Tuning an antibody against a rhodanese domain-containing protein

The target is a rhodanese domain-containing protein from Coprobacillaceae, or possibly one domain of it: MLFGKKDIIKSKEINEAYKEFEEDTSIILLCVDEQVTFDECHPVGAQCFPLRIIEDEAKKMLDKDLKYYVYALRKGTSYTAAKKLVKLGYDAYDLGSSIPFRGPEEGFHKKNRKKRKK

The starting binder is an antibody Fv with a heavy chain (HC) and a light chain (LC): VH: EVQLVESGGGLVQPGGSLRLSCAASGFTFSSYAMNWVRQAPGKGLEWVGEIRNKKYGYTTHYAESVKGRFTISRDDSKNSLYLQMNSLKTEDTAVYYCARSRLSIGLKGHAFTIIDPWGQGTTVTVSS VL: DIVMTQTPLSLSVTPGQPASISCKSSQSLLLPTGSNLLNWVLQKPGQSPQRLIYEASNRSSGVPDRFSGSGSGTDFTLKISRVEAEDVGVYYCMQTLSPPTFGQGTKLEIK

In silico complex, binder last:
């Protein structure tokens, strides 16, 4: 195995990445938590694609010409998802956890979470 | 503020042609797909077609009712969307809206869209 | 094309009373992601259409919480917990799986 060749997953800080996402519609902000977690609260414009389905569904649903900014509630979930997407040939970046996110949010519980990340 | 303003509607005879325009402001027009939606008098909404942005090759898709007669185009330098309507029929009489959409994850060959906002509409009347 | 069927087509409601609108699709709108590609759109008298609900249950920015969407697969519901005079208009369900199609509309009136 070549040392470090395929083990380095590109990353960006989530708030910096979100600014880029807001200005470029070729960037997809991808939440890799389950749909129920996504529905509770997510950054405005994020889309749900659970880690569980990446291997089976990515080739059917994801366009390889796009850039994928990947996040989850937990860093490990986000990293694992980004790694799987890169292995499948997608241009993916690991944003890590959504906890430090300070941008606009949507969901049916968003107002109960507004002050947790100050 | 995001605004879409349609123009070019009018009275035209069956078999005639008409070109609609939609002027966009308040957002980066070149980053979005655009749509035409129409509403016949006293009727519901009907999607007419879409044009994707440059990143997706400006590809277009049309409702079956207008394929071969209508052509959607855009000029990103003028922040403008167009609908060229040829071989018009009386059933094409409607208010025509332009609407912005955001490309999303979808089934291969199709894009999911968030359609928001809509313009104020322009009226096309096809009558003898 | 996916056919969207709304019931009722007309609804007359006393202010402060609830309203419920059903939308059924001819095929499932549920993605493997768990997301349903179903939207609710309101056209108020003399106005352009505006999006109320996306992905079956998510309220658009500025939409009051008396509006709620539910359902999955082929069966969807829009509820208004307490109808107000400003809620009058025609409500459409719309699928965005492809190509986009609308229900027939439900006209909401105050009696």
């Amino acid at each position: 195995m070549l040392f470090g060749k395929k083990d380095i997953i590109k990353s960006k800080e989530i708030n910096e990445a979100y600014k880029e996402f807001e200005e470029d519609t070729s960037i997809i902000l991808l939440c890799v938590d389950e749909q129920v977690t996504f529905d509770e609260c997510h950054p405005v414009g994020a889309q749900c694609f659970p880690l569980r389905i990446i291997e089976d569904e990515a080739k059917k649903m994801l366009d390889k010409d796009l850039k994928y900014y990947v996040y989850a509630l937990r860093k490990g979930t986000s990293y694992t998802a980004a790694k799987k997407l890169v292995k499948l040939g997608y241009d993916a970046y690991d944003l890590g956890s959504s906890i430090p996110f300070r941008g606009p949010e949507e969901g049916f519980h968003k107002k109960n979470r507004k002050k947790r990340k100050k | 503020e995001v605004q879409l303003v349609e123009s070019g509607g009018g009275l035209v005879q069956p078999g005639g042609s008409l070109r609609l325009s939609c002027a966009a402001s308040g957002f980066t027009f070149s980053s979005y797909a655009m749509n035409w939606v129409r509403q016949a008098p006293g009727k519901g909404l009907e999607w007419v077609g879409e044009i994707r942005n440059k990143k997706y090759g400006y590809t277009t898709h049309y409702a079956e009712s207008v394929k071969g007669r209508f052509t959607i185009s855009r000029d990103d330098s003028k922040n403008s969307l167009y609908l060229q309507m040829n071989s018009l029929k009386t059933e094409d009489t409607a208010v025509y809206y332009c609407a912005r959409s955001r490309l999303s994850i979808g089934l291969k060959g199709h894009a999911f869209t968030i359609i928001d906002p809509w313009g104020q509409g322009t009226t096309v009347t096809v009558s003898s | 094309d996916i056919v969207m069927t709304q019931t009722p087509l007309s609804l007359s409601v006393t202010p402060g009373q609830p309203a419920s609108i059903s939308c059924k699709s001819s095929q499932s709108l549920l993605l493997p992601t768990g997301s349903n590609l179903l939207n609710w759109v309101l056209q108020k008298p003399g106005q352009s259409p505006q999006r109320l609900i996306y992905e079956a249950s998510n309220r658009s920015s500025g939409v009051p919480d008396r509006f709620s969407g539910s359902g999955s697969g082929t069966d969807f519901t829009l509820k208004i917990s307490r109808v107000e005079a400003e809620d009058v208009g025609v409500y459409y369900c719309m699928q965005t799986l492809s190509p986009p199609t609308f229900g027939q509309g439900t006209k909401l009136e105050i009696k």

The site combines a polar stretch around target Thr25 with a hydrophobic patch that includes Ile28, Phe49, Met61 and Leu62. The first two HC loops meet the polar stretch, while HC Ile105, in the third loop, sits on the patch. LC Leu31, Pro32 and Thr33 gather around target Met61. Numbering is sequential along each chain and follows no antibody scheme.

All structures and binding outcomes here are computed, not measured. Each design is built from the best so far, the incumbent, and compared with it.

Would HC L107K + LC T33N strengthen the binder's predicted grip on the target?

Prediction: No, it weakens the grip, and the starting design stays. LC Thr33 rests against target Cys48, Phe49, Pro50, Ile53 and Met61, whereas HC Leu107 only grazes target Lys60. The variant cannot be placed reliably, so its contacts are unknown. Asparagine may be too polar for that surface, or the new lysine may repel target Lys60.

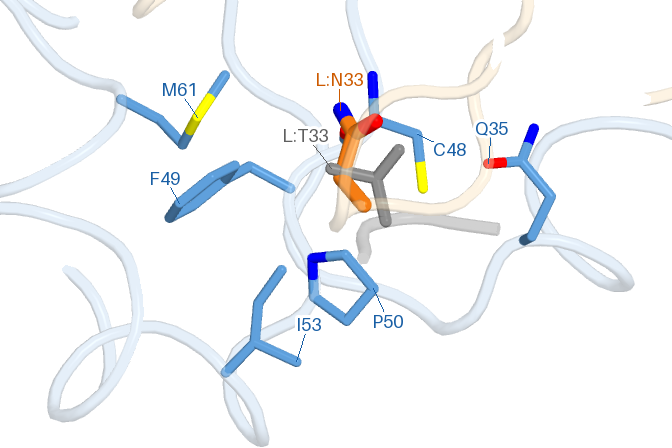
LC T33N, with the old side chain in gray, the new one in orange and target residues including Phe49, Pro50 and Met61 in blue. In every panel, a dashed line is a polar contact in that particular model; the text counts only contacts that most of the models share.

Imagine a design that differs from the incumbent only by HC I105W + LC P32Y. How would its affinity compare?

Prediction: Much lower. HC Ile105 nestles among target Ile28, Phe49, Met61 and Leu62, with a backbone hydrogen bond to Gln47. LC Pro32 lies against target Glu57 and Met61. No dependable structure emerges with the aromatic replacements, which may crowd a patch that smaller side chains already fill.

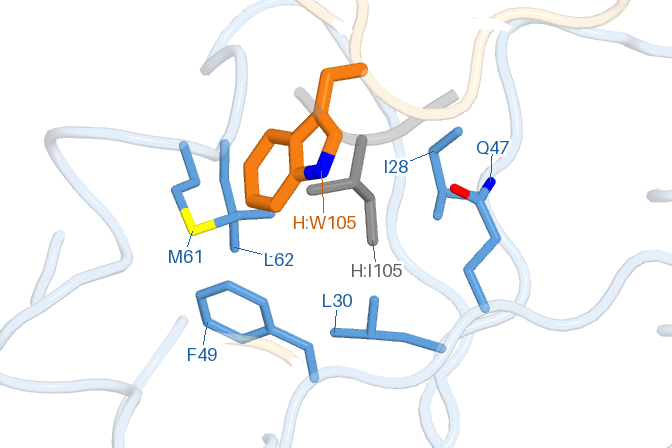
HC I105W, overlaid on the incumbent's pose, with target Ile28, Gln47, Phe49, Met61 and Leu62.

Would LC P32K + LC G34T make the binder better?

Prediction: Probably not; it looks far worse. Lysine puts a long, charged chain where proline meets target Met61, and nearby target Glu57 apparently offers no rescue. LC Gly34 only brushes target Gln35, but its flexibility could help shape the loop. Without a trustworthy pose, either edit could be responsible.

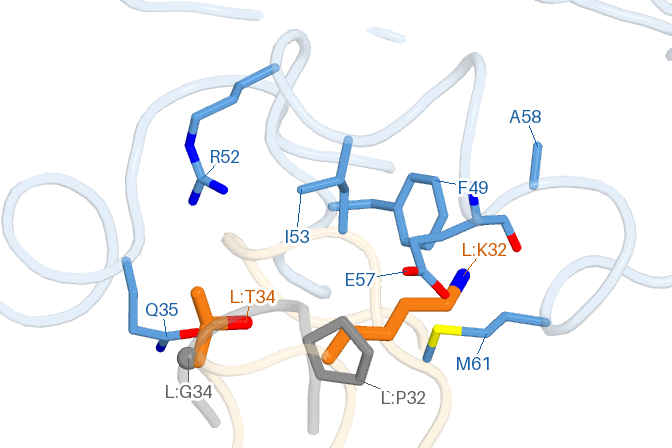
LC P32K + LC G34T, overlaid on the incumbent's pose, near target Gln35, Ile53, Glu57 and Met61.

Claim: the HC R102M + LC P32N design and the incumbent are predicted to bind about equally. True or false?

Prediction: False; the variant binds far worse. The edits replace both the arginine lying against target Phe21 and the proline beside target Glu57 and Met61, and the new arrangement is unresolved. Proline's compact, rigid ring may matter here, although it is never changed alone.

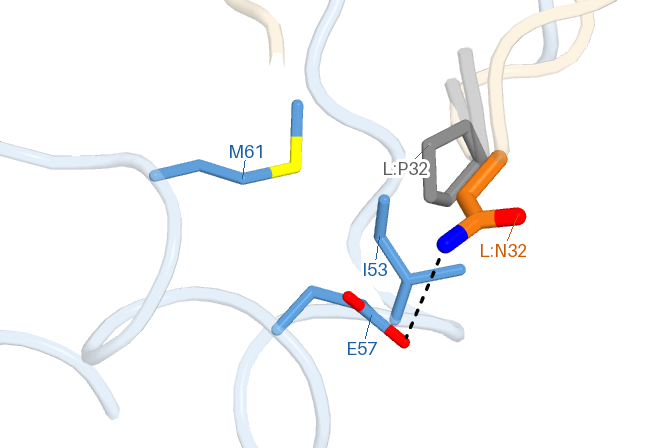
LC P32N beside target Ile53, Glu57 and Met61.

Compare LC P32F + LC T33F with the incumbent: which binds more tightly?

Prediction: The incumbent does. The original pair covers a largely nonpolar surface including target Phe49, Pro50, Ile53 and Met61. Phenylalanine matches that chemistry, yet the variant finds no convincing placement. Adjacent large rings may simply be the wrong shape for this loop.

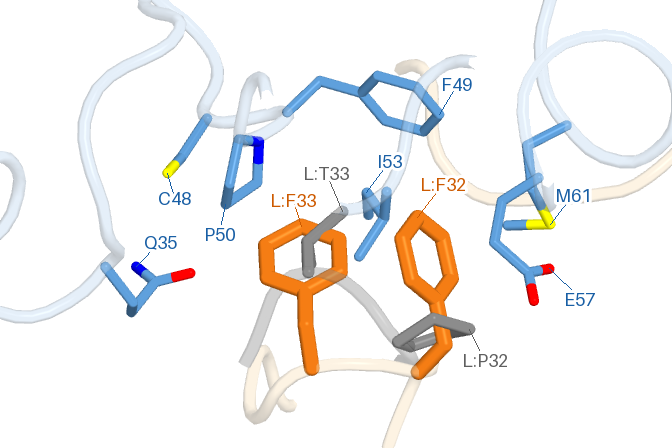
LC P32F + LC T33F with target Phe49, Pro50, Ile53, Glu57 and Met61.

Would HC K55N + LC T33V tighten the binder's hold?

Prediction: No, it loosens it. HC Lys55 leans on target Ser26, which a shorter asparagine might not reach. Valine keeps the shape of LC Thr33 near target Phe49 but removes its hydroxyl. Either loss could matter, and the modelled complex is too uncertain to separate them.

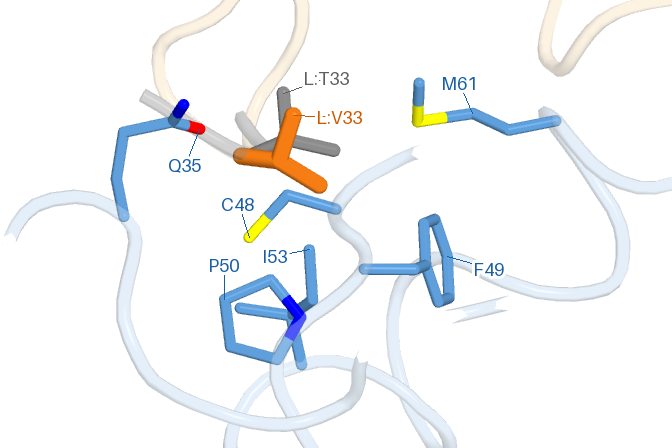
LC T33V near target Cys48, Phe49, Pro50 and Ile53.

Suppose the only edits to the incumbent are HC Y56T + HC L103Y. How would affinity compare?

Prediction: Higher, and both edits carry forward. HC Tyr56 originally rests on target Leu66, which the smaller threonine only skims. Meanwhile, HC position 103 goes from a leucine grazing target Gln47 to a tyrosine lying against target Thr25 and Leu66, its backbone hydrogen-bonded to Gln47.

HC Arg52 also gains a salt bridge to target Asp63, while HC Lys55 leaves target Ser26. In effect, a different loop now supplies the ring that covers target Leu66, so the edits may work as a pair.

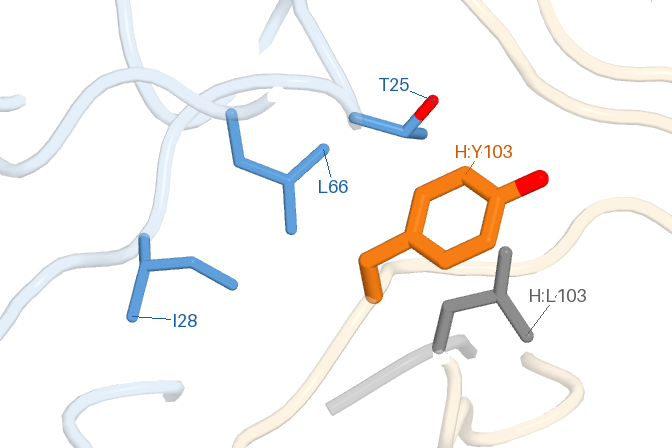
HC L103Y with target Thr25, Ile28 and Leu66.

Would HC G106M + LC S35N improve on this new incumbent?

Prediction: Probably not; it looks much worse. HC Gly106 makes a backbone-to-backbone hydrogen bond with target Met61, while LC Ser35 hardly reaches target Gln35. The variant has no reliable structure, but such a close backbone approach plausibly leaves no room for methionine. The LC edit may contribute too.

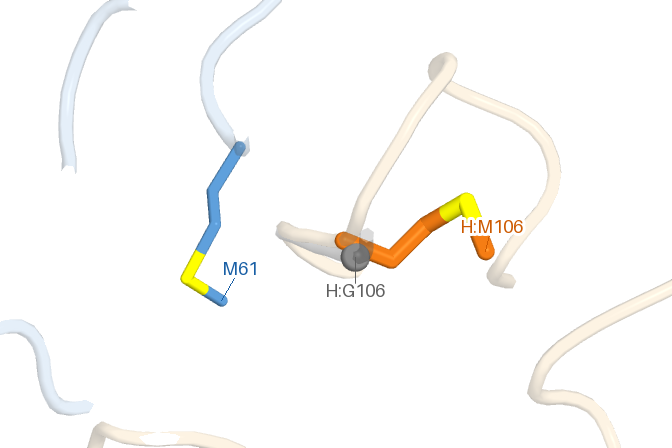
HC G106M beside target Met61.

True or false: HC S31N + HC A33G leaves predicted binding about equal to the incumbent's?

Prediction: False; the variant binds better and becomes the incumbent. Like the serine before it, HC Asn31 hydrogen-bonds to the backbones of target Glu23 and Thr25, but it also settles against Glu23 and Asp24. Some contact with target Thr25 is lost: another backbone bond from HC position 31, the bond from HC position 33, and the packing of HC Arg102. Asparagine's longer polar side chain may compensate by covering more of this stretch, though glycine's share is unknown.

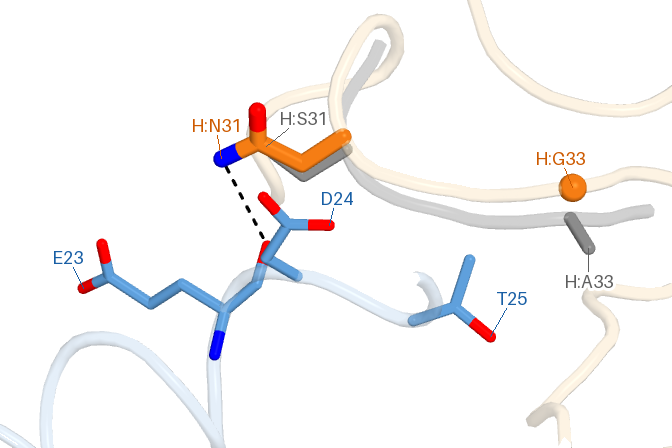
HC S31N + HC A33G with target Glu23, Asp24 and Thr25.

Which binds more tightly, the HC L107G + LC N58D design or the incumbent?

Prediction: The variant, so both edits are kept. LC Asn58 has no lasting contact with the target, but the similarly sized, negatively charged aspartate forms a salt bridge with target Lys111. HC position 107 only brushes target Lys60 before and after, and HC Ile105 regains contact with target Phe49. The charge pair is an appealing explanation, although glycine could also help the HC loop settle.

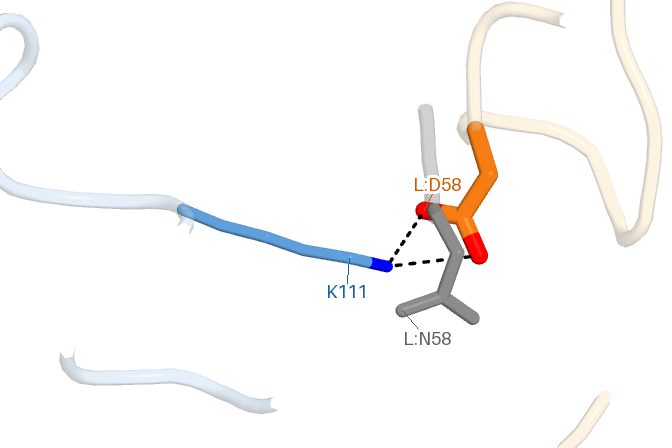
LC N58D with target Lys111.

Would HC T56R + HC H110R strengthen the grip?

Prediction: No, it weakens it sharply. HC Thr56 now sits against target Asp65, and HC His110 lightly touches target Asp63. Arginines might seem natural partners for these acids, but the variant has no well-defined pose. With HC Arg52 already in this area, there may be little room for more long, positive side chains.

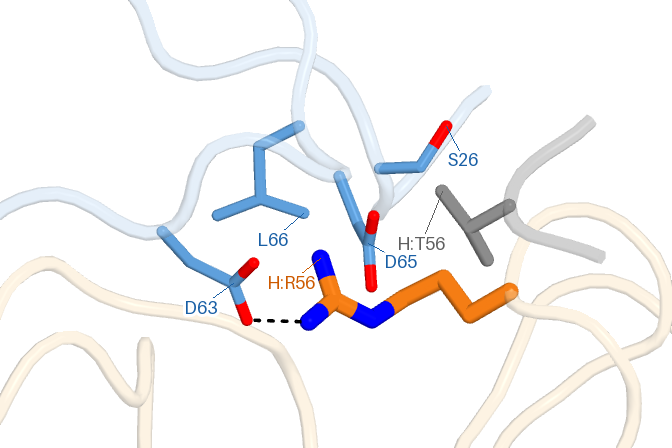
HC T56R near target Ser26, Asp63, Asp65 and Leu66.

Picture the incumbent with just HC T56R + LC S35N. How would its affinity compare?

Prediction: Far lower. HC Arg56 merely skims target Asp65 and Leu66, giving up threonine's closer fit without forming a salt bridge. LC Asn35 grazes target Gln35, where serine has no stable contact. Elsewhere, HC Asn31 comes away from target Asp24, and HC Lys108 loses its backbone bond to target Lys60, which suggests a disturbance spreading across the interface.

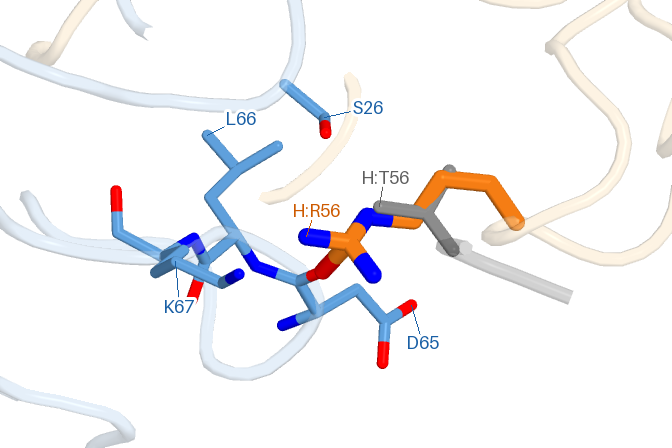
HC T56R near target Ser26, Asp65, Leu66 and Lys67.

Would HC Y32I + HC S104T make a better binder?

Prediction: Probably not; it looks about unchanged, and the incumbent stays. HC Ile32 meets target Glu23 and Thr25 just as tyrosine does, so the ring seems dispensable. HC Thr104 fits more closely against target Gln47 than serine. HC Gly33 gains a backbone bond to target Thr25 while HC Lys108 loses its bond to target Lys60, and these changes may cancel.

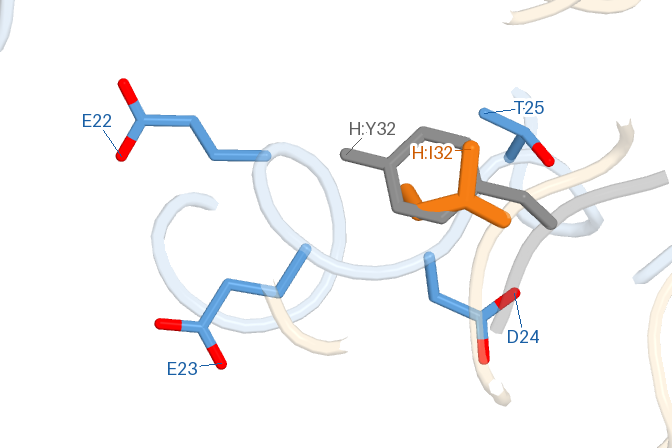
HC Y32I with target Glu22, Glu23, Asp24 and Thr25.

Claim: HC T56R + LC T33L matches the incumbent in expected affinity. True or false?

Prediction: False; it binds far worse. In the incumbent, HC Thr56 contacts target Asp65, while LC Thr33 now only skirts the surface around target Phe49. The replacements cannot be located with confidence. HC Arg56 accompanies a large drop with each partner edit tried, making it the likelier culprit.

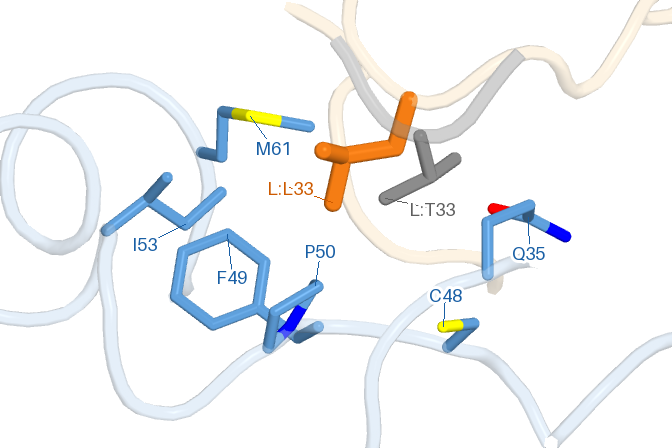
LC T33L near target Phe49, Pro50, Ile53 and Met61.

Set HC I115E + LC T33L beside the incumbent: which holds the target more tightly?

Prediction: The incumbent does. LC Leu33 presses against target Phe49, Pro50 and Ile53 more fully than threonine, and HC Asn31 and Gly33 gain backbone bonds to target Thr25. These contacts do not explain the decline. HC position 115 makes no sustained target contact in either form, though a charge there might unsettle the antibody's own packing.

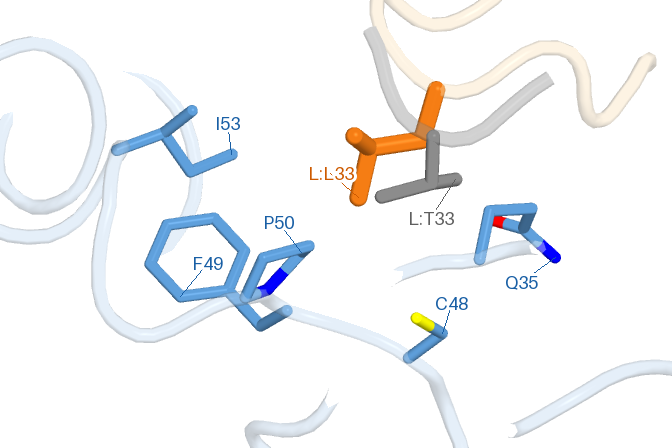
LC T33L with target Gln35, Cys48, Phe49, Pro50 and Ile53.

The best design overall carries HC S31N + A33G + Y56T + L103Y + L107G and LC N58D: VH: EVQLVESGGGLVQPGGSLRLSCAASGFTFSNYGMNWVRQAPGKGLEWVGEIRNKKTGYTTHYAESVKGRFTISRDDSKNSLYLQMNSLKTEDTAVYYCARSRYSIGGKGHAFTIIDPWGQGTTVTVSS VL: DIVMTQTPLSLSVTPGQPASISCKSSQSLLLPTGSNLLNWVLQKPGQSPQRLIYEASDRSSGVPDRFSGSGSGTDFTLKISRVEAEDVGVYYCMQTLSPPTFGQGTKLEIK

It is predicted to bind far better than the start, with moderate confidence in the modelled interface.

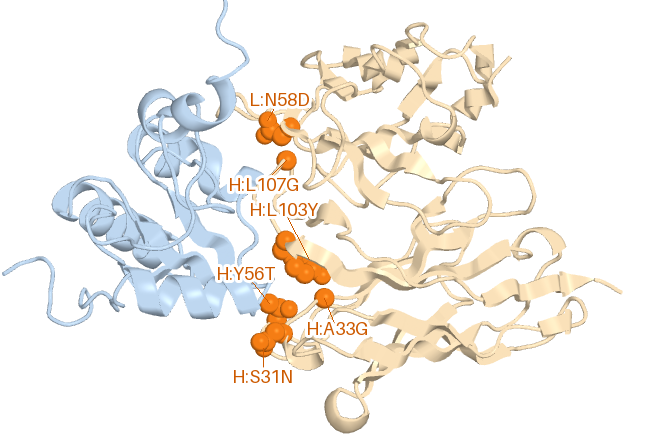
The final complex, with the target in pale blue, the binder in pale orange and side chains that differ from the start as orange spheres.

So what does this target want? The predictions favor compact nonpolar side chains around target Met61, supplied by HC Ile105 and LC Leu31 and Pro32, with an aromatic HC Tyr103 spanning target Thr25 and Leu66. They also favor a close backbone fit, in which HC Gly106, Lys108 and Gly109 hydrogen-bond to the target's main chain at Lys60 and Met61.

Around that core, they favor polar HC Asn31 beside target Glu23 and Asp24, small residues at HC 33, 56 and 107, and well-placed charges: HC Arg52 with target Asp63 and Asp65, HC Lys55 with target Asp24, and LC Asp58 with target Lys111.

Because the edits come in pairs, each single-position lesson is an inference. Still, the predictions argue against extra bulk at HC 105 or 106, replacing LC Pro32 or Thr33, and arginine at HC 56, however inviting the nearby acids look.